Student: The target is a RES domain-containing protein from Streptococcus: MGDTQIPLYHCNHESVTSELMKGKLVISQHPNDDSWGGRGMYFWDNLGNARYWSKQKCGETKIVRCVVNFNFDDDILDLTDYYIESKFAKLLSLTGDFIKDKPIGKKIDYLCKNIGYKIVRFFGEYEQTPQTDLINDTNIPNKLTNKVKIIYCVKNNNLIISDFKEFEVKEL

The starting design is a 79-residue minibinder: NNMTDEEAIEFAELVLDLHPKKKVRVMLILMKQKLPKELEKKIGKKVFKDHPDKLEKFNKAVDEGIDNDEEYFELFGLD

Predicted complex (target, then binder):
């Protein structure tokens, strides 16, 4: 058992979510992953984002929450930490001539494979997130945004997952 | 890759706080840059200063030119 347990949410077609409900991670590569965390299984950190962004998928989809277990010091490449991001940017600039011009997803795949990370966390940009009266639709400027999301990308099948729960995409 | 002495010190500083197993893996990345052996040993001495067993194995890898994943990880008992 790792020192970190976090509930994460995955939305996909039932062929994938049924495997996840059985405790099987489905690690895959999609073309857009090069602009994200690379090859892996992607998770939201909350149900609401999983529901809202699942509306872009065609066909029947479900959401699975599971608790993902890992060792925080050993298993996660945490790109939400500026100093970690900055460190690995410099490491690649010093040693990564053949990788430095590749998309971010290839760089992350390279780091995870070669340094041995099992999961990645990063901020994703979602400019399409609608304005709200609370954050982005006021007469008084503020420093909050709803256009940045926390995303986890699980890189391999060796993470312990438990406590599975299924949710419908629509509750109404 | 023409890493300078200053860049070698910078590289070592970037990896000093990593878990020892990750230090071992990062140093394989370095060896694949085909740097002079003396520079590799200089970096390794700084990175592994608190891990004399790993430094000894790393220096052996440098001396013998062990830079493929299978042989290198076997030397350190890693999978």
């Amino acid at each position: 058992m790792g020192d970190t347990q976090i509930p994460l949410y995955h939305c996909n077609h039932e062929s994938v979510t049924s495997e996840l409900m059985k405790g099987k991670l489905v690690i895959s590569q999609h073309p857009n992953d090069d602009s994200w965390g690379g090859r892996g299984m992607y998770f939201w950190d909350n149900l609401g984002n999983a529901r809202y962004w699942s509306k872009q998928k065609c066909g029947e989809t479900k959401i699975v929450r599971c608790v993902v277990n890992f060792n925080f010091d050993d298993d996660i490449l945490d790109l939400t930490d500026y100093y970690i991001e900055s460190k690995f940017a410099k490491l690649l600039s010093l040693t990564g001539d053949f990788i430095k011009d590749k998309p971010i997803g290839k760089k992350i795949d390279y780091l995870c494979k070669n340094i041995g990370y099992k999961i990645v966390r990063f901020f994703g940009e979602y400019e399409q997130t609608p304005q709200t009266d609370l954050i982005n639709d006021t007469n008084i400027p503020n420093k909050l945004t709803n256009k940045v999301k926390i995303i986890y990308c699980v890189k391999n099948n060796n993470l312990i997952i438990s406590d599975f729960k299924e949710f419908e995409v629509k509750e109404l | 890759n023409n890493m300078t002495d200053e860049e070698a010190i910078e590289f070592a500083e970037l990896v000093l706080d990593l878990h020892p197993k990750k230090k071992v893996r990062v140093m394989l990345i370095l060896m694949k840059q085909k740097l002079p052996k003396e520079l590799e040993k200089k970096i390794g001495k700084k990175v592994f200063k608190d891990h004399p067993d790993k430094l000894e194995k790393f220096n052996k890898a440098v001396d013998e030119g062990i830079d493929n994943d299978e042989e290198y990880f076997e030397l350190f008992g890693l999978d």

Where do they meet?

Tutor: Structures and outcomes here are all computed, with nothing measured experimentally. The binder's first helix lies against target Lys87, Lys90, Leu91, Leu94 and Thr95. Its second runs from Thr95 past Asn114 and Ile115 toward the target's loop residues Asp74, Gly116 and Tyr117.

Student: What happens in the first trial, with F11Y, L14D, V15I and L18R?

Tutor: It ranks far worse than the start, and cannot be placed reliably on the target. Binder Phe11 originally rests against target Leu91 and Thr95, and Leu14 against Lys87 and Lys90, while Val15 and Leu18 only graze the surface. Adding polar and charged groups to this greasy face may be costly, but no substitution is isolated.

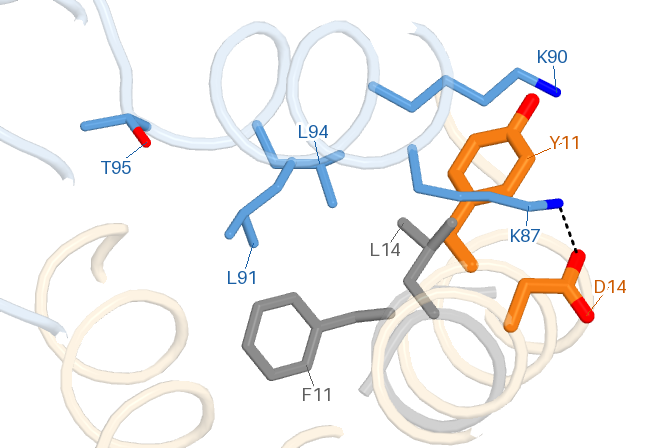
F11Y and L14D by target Lys87, Lys90, Leu91, Leu94 and Thr95, with old side chains gray, new ones orange and target residues blue. In every panel, a dashed line is a polar contact in that particular model; the text follows the consensus of the predictions, so the two can differ.

Student: And K22A?

Tutor: Predicted affinity falls. Binder Lys22, in helix 2, hydrogen-bonds to the backbone of target Asp74, Ile115 and Gly116 and lies against Tyr117. Alanine merely brushes Ile115, presumably lacking both the reach and the amino group this spot needs.

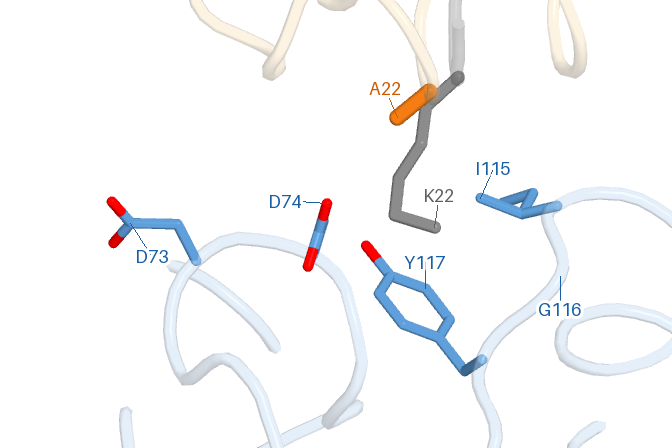
K22A near target Asp74, Ile115, Gly116 and Tyr117.

Student: What about M3A, L14Y, K22N and L30V?

Tutor: The design ranks far worse, with no dependable binding arrangement. Asparagine may be too short to replace Lys22, but the binder's Met3 and Leu14 also change, as does Leu30 away from the contacts, so the blame cannot be assigned.

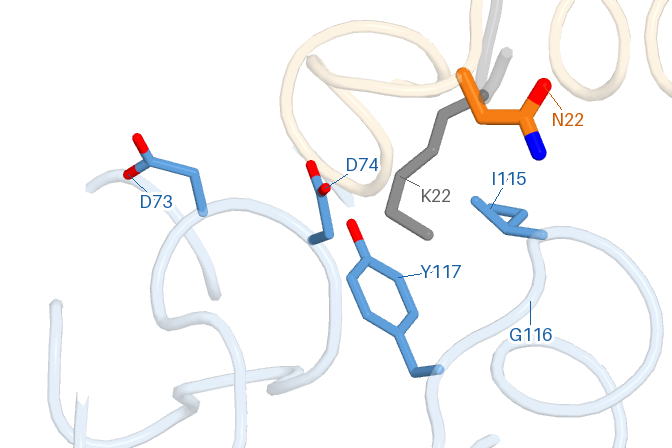
K22N, laid onto the earlier design's pose, near target Asp74, Ile115 and Gly116.

Student: What does Q33M do?

Tutor: It is predicted to bind more tightly, and becomes the best design so far. Binder Gln33, in helix 2, touches target Thr95 and hydrogen-bonds to its backbone. Methionine keeps only the touch, and binder Met3 slips away from target Leu94. The contacts alone don't explain the gain; perhaps a nonpolar chain is easier to bury here than an amide.

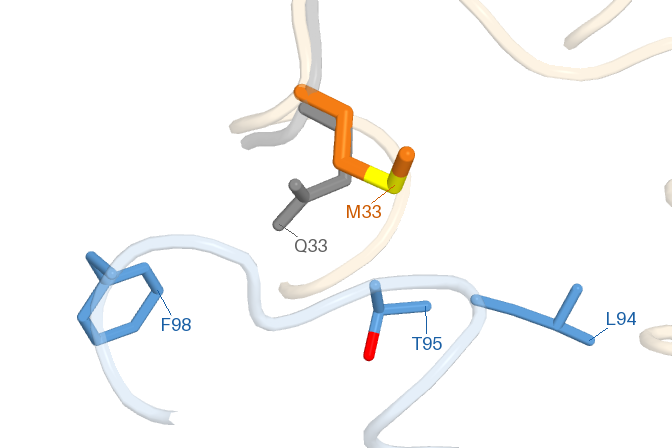
Q33M beside target Leu94, Thr95 and Phe98.

Student: With Met33 kept, how do M3L, H19G, R25K and K54L fare?

Tutor: The ranking is about the same, so they are not kept. Binder Leu3 settles against target Leu94, Gly19 gives up histidine's contact with Asp74, and Lys25 keeps Ile115 but loses Asn114. Position 54 stays outside the interface. These changes may be harmless or may cancel.

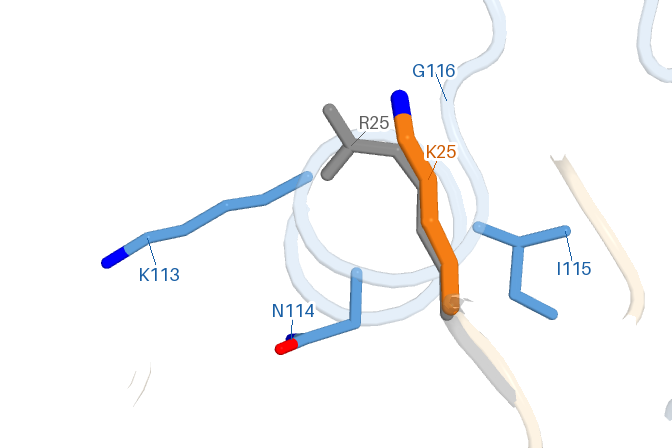
R25K near target Lys113, Asn114, Ile115 and Gly116.

Student: And H19K alone?

Tutor: Predicted affinity is essentially unchanged, and His19 stays. This binder loop position trades contact with target Asp74 for a salt bridge to Asp73. An exposed charge pair may gain little over interacting with water.

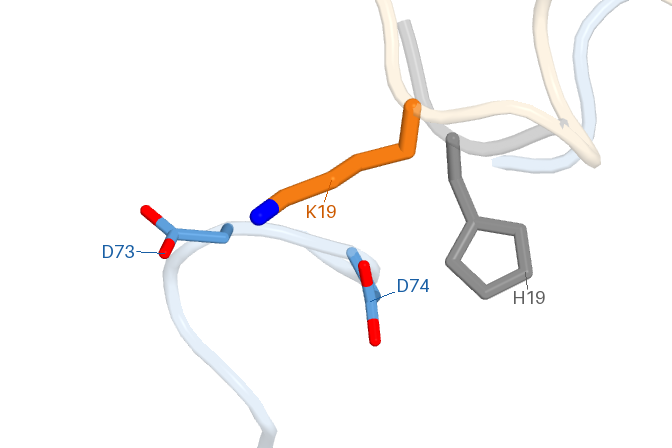
H19K beside target Asp73 and Asp74.

Student: What about E7M, L14F, K22R and I29M?

Tutor: Predicted affinity decreases sharply, and the binder shifts. Its Met7 still meets target Leu94, but Phe14 moves from Lys90 and Leu91 toward Tyr83 and Phe88. Binder Arg22 forms a salt bridge with target Asp74 but loses the backbone bonds to Asp74 and Gly116. Binder Met29 reaches target Leu91 and Tyr110, while both it and Phe11 leave Thr95. Bulkier side chains may be dislodging the helices.

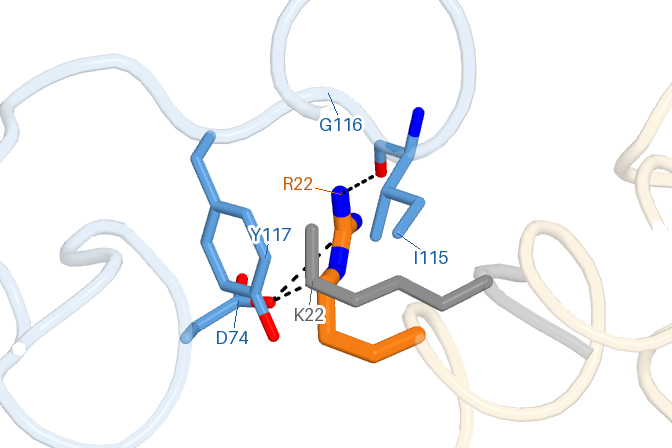
K22R with target Asp74, Ile115, Gly116 and Tyr117.

Student: How does Y72H do?

Tutor: It ranks far worse, and the complex becomes uncertain. Binder Tyr72, in helix 5, has no stable contact with the target, so the interface offers no explanation. It may support the binder's own fold.

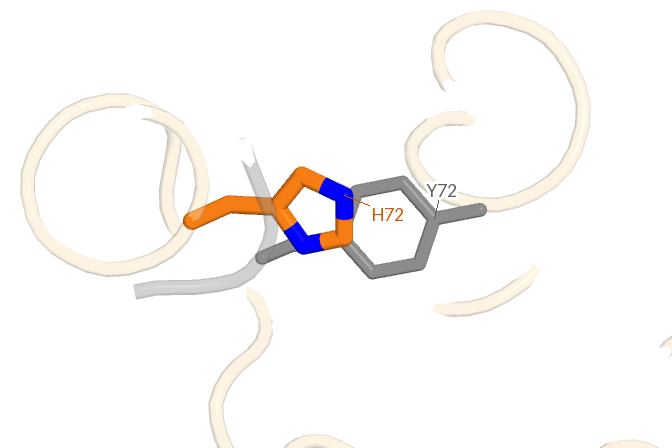
Y72H, with no target residue close enough to be drawn.

Student: And E7L, F11D, K22R and V26I?

Tutor: This variant is predicted to bind far more weakly, with no trustworthy placement. Aspartate puts a charge where binder Phe11 covers target Leu91, a plausible penalty. However, the binder residues facing target Leu94, Asp74 and Ile115 change too.

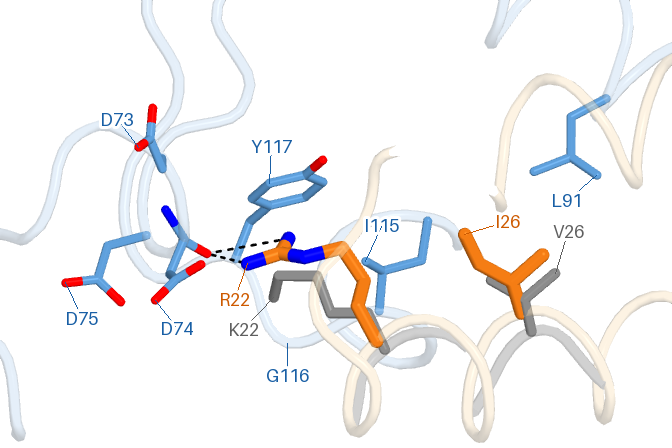
K22R and V26I near target Asp74, Leu91, Ile115 and Tyr117.

Student: What about A8G, L14A, V26A and K54I?

Tutor: Predicted affinity rises, making this the best design so far. Binder Ala14 keeps target Lys87 and Lys90 but releases Leu91, Ala26 only skims Leu91 and Ile115, and positions 8 and 54 remain off the interface. Binder Arg25 gains hydrogen bonds to the backbone of target Lys113 and Asn114, and Met3 returns to Leu94. Binder Lys22 loses its bond to target Ile115, and Glu10 fits less closely against Lys90. Smaller side chains may let the helices settle better, though no single substitution can take the credit.

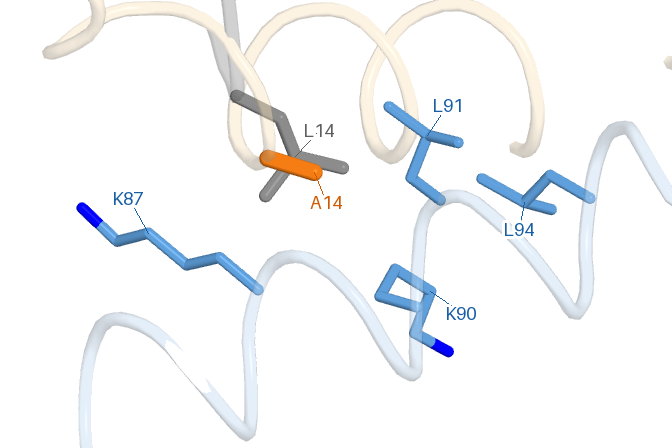
L14A among target Lys87, Lys90, Leu91 and Leu94.

Student: Building on that, what do M3F, A14G, K22Y and R25M do?

Tutor: The design ranks far worse and finds no reliable position. Replacing binder Lys22 and Arg25 removes the charged groups that bond to the target backbone. Glycine might also loosen helix 1, and the effect of Phe3 is unknown.

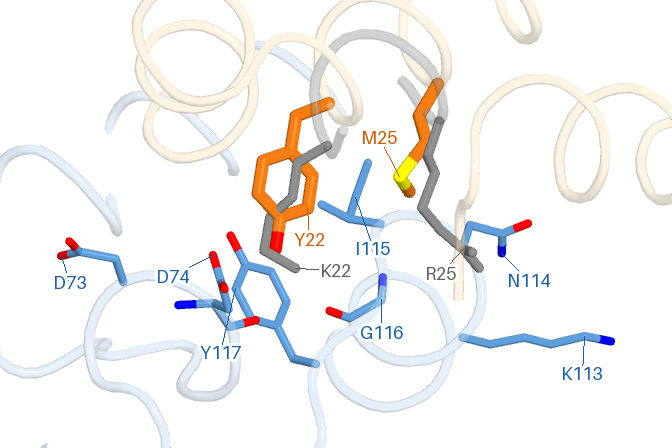
K22Y and R25M, laid onto the earlier design's pose, near target Asp74, Lys113, Asn114 and Ile115.

Student: And R25L alone?

Tutor: It is predicted to bind worse. Binder Arg25 hydrogen-bonds to the backbone of target Lys113, Asn114 and Ile115, whereas leucine just leans on Ile115. Binder Lys22 regains its bond to Ile115, apparently too little to compensate.

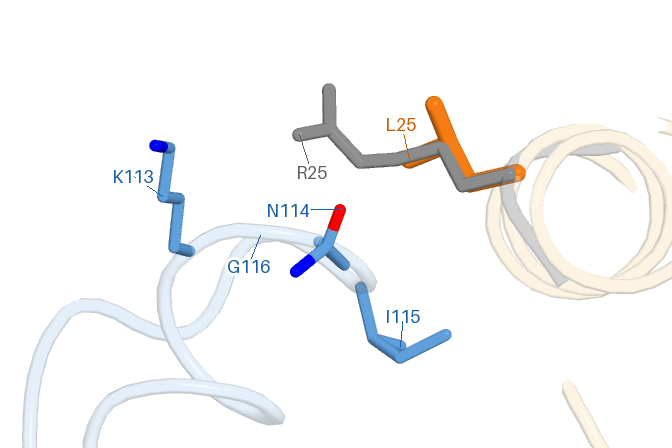
R25L by target Lys113, Asn114 and Ile115.

Student: What happens with F11I, A14T, L30F and M33K?

Tutor: Predicted affinity drops steeply. Binder Ile11 loses phenylalanine's hold on target Leu91 and Thr95. Binder Thr14 and Phe30 now reach Leu91, and Lys33 bonds to the backbone of target Leu94 and Thr95. Yet binder Met3 and Glu7 leave Leu94, and Ile29 leaves Ile115. The new contacts seem a poor trade for the old.

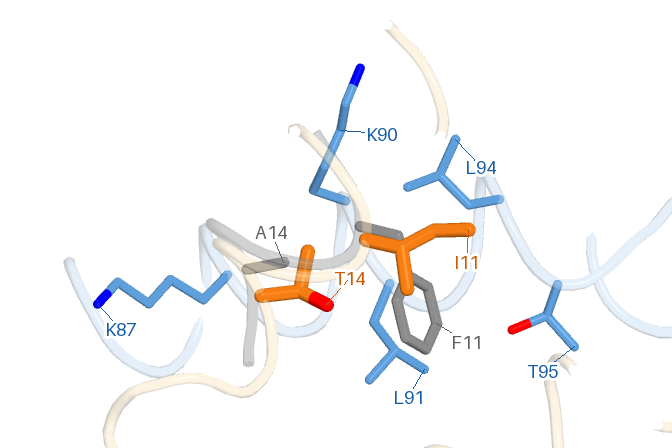
A14T and F11I near target Lys90, Leu91, Leu94 and Thr95.

Student: And V15I, R25M, A26S and I29K?

Tutor: This ranks far worse, with the binder's placement unresolved. Methionine cannot make the hydrogen bonds of binder Arg25, and lysine brings a charge where Ile29 lies against target Thr95, Asn114 and Ile115. Either could matter, as could the other substitutions.

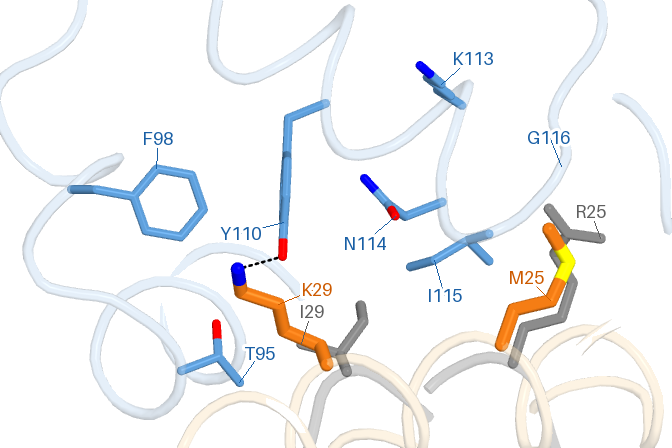
R25M and I29K near target Thr95, Lys113, Asn114 and Ile115.

Student: What does M3S do?

Tutor: It is predicted to bind much more weakly. Serine loses the contact that binder Met3, in the opening loop, makes with target Leu94, and binder Phe11 parts from Thr95. A nonpolar chain may steady this end. Still, Q33M ranks better despite loosening Met3, so that contact alone doesn't explain the drop.

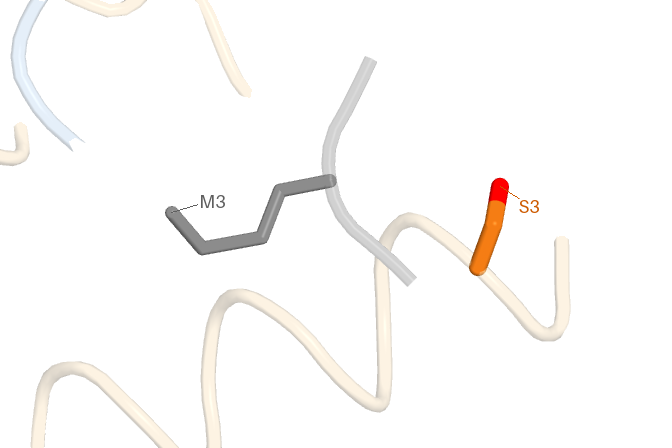
M3S, with the old binder laid onto the new pose and no target residue close enough to be drawn.

Student: And R25E?

Tutor: Predicted affinity falls a long way. Like leucine, binder Glu25 touches target Ile115 without arginine's backbone bonds, while Lys22 regains its own bond there. The larger penalty suggests that negative charge is unwelcome beside these backbone carbonyl oxygens.

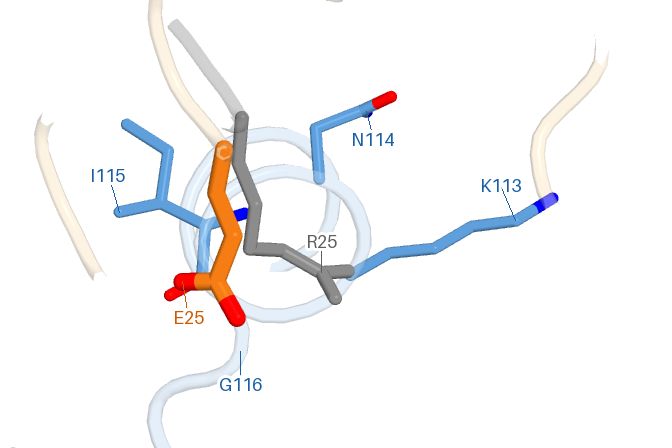
R25E by target Lys113, Asn114, Ile115 and Gly116.

Student: Which design is best overall?

Tutor: The one carrying Q33M, A8G, L14A, V26A and K54I. It ranks far better than the start, and its interface is confidently predicted: NNMTDEEGIEFAEAVLDLHPKKKVRAMLILMKMKLPKELEKKIGKKVFKDHPDILEKFNKAVDEGIDNDEEYFELFGLD

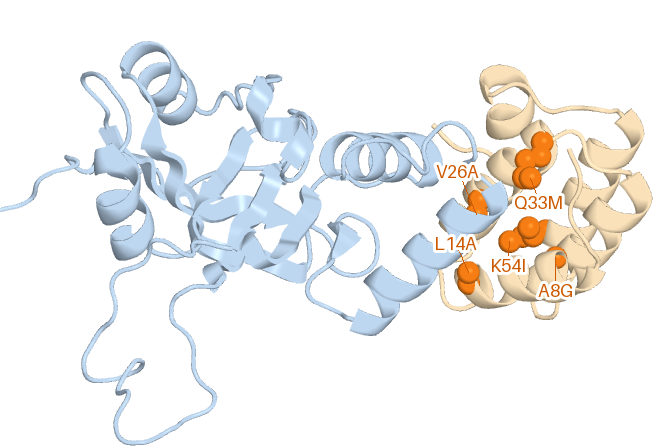
The final complex, with the target pale blue, the binder pale orange and side chains that differ from the start as orange spheres.

Student: So what does this target want from a binder?

Tutor: The predictions favor long, positively charged hydrogen-bond donors at binder positions 22 and 25: lysine for the backbone of target Asp74 and Gly116, and arginine for that of Lys113 through Ile115. They also favor nonpolar cover for target Leu91, Leu94 and Thr95, from binder Met3, Phe11, Ile29 and Met33. Binder Glu10 and Asp17 pair with target Lys90 and Lys87, though neither is varied. Alanine appears to suit binder positions 14 and 26, with evidence only in combination.

The predictions argue against alanine at binder position 22, leucine or glutamate at 25, serine at 3 and histidine at the distant 72. More tentatively, avoid adding bulk or charge to the binder's nonpolar face.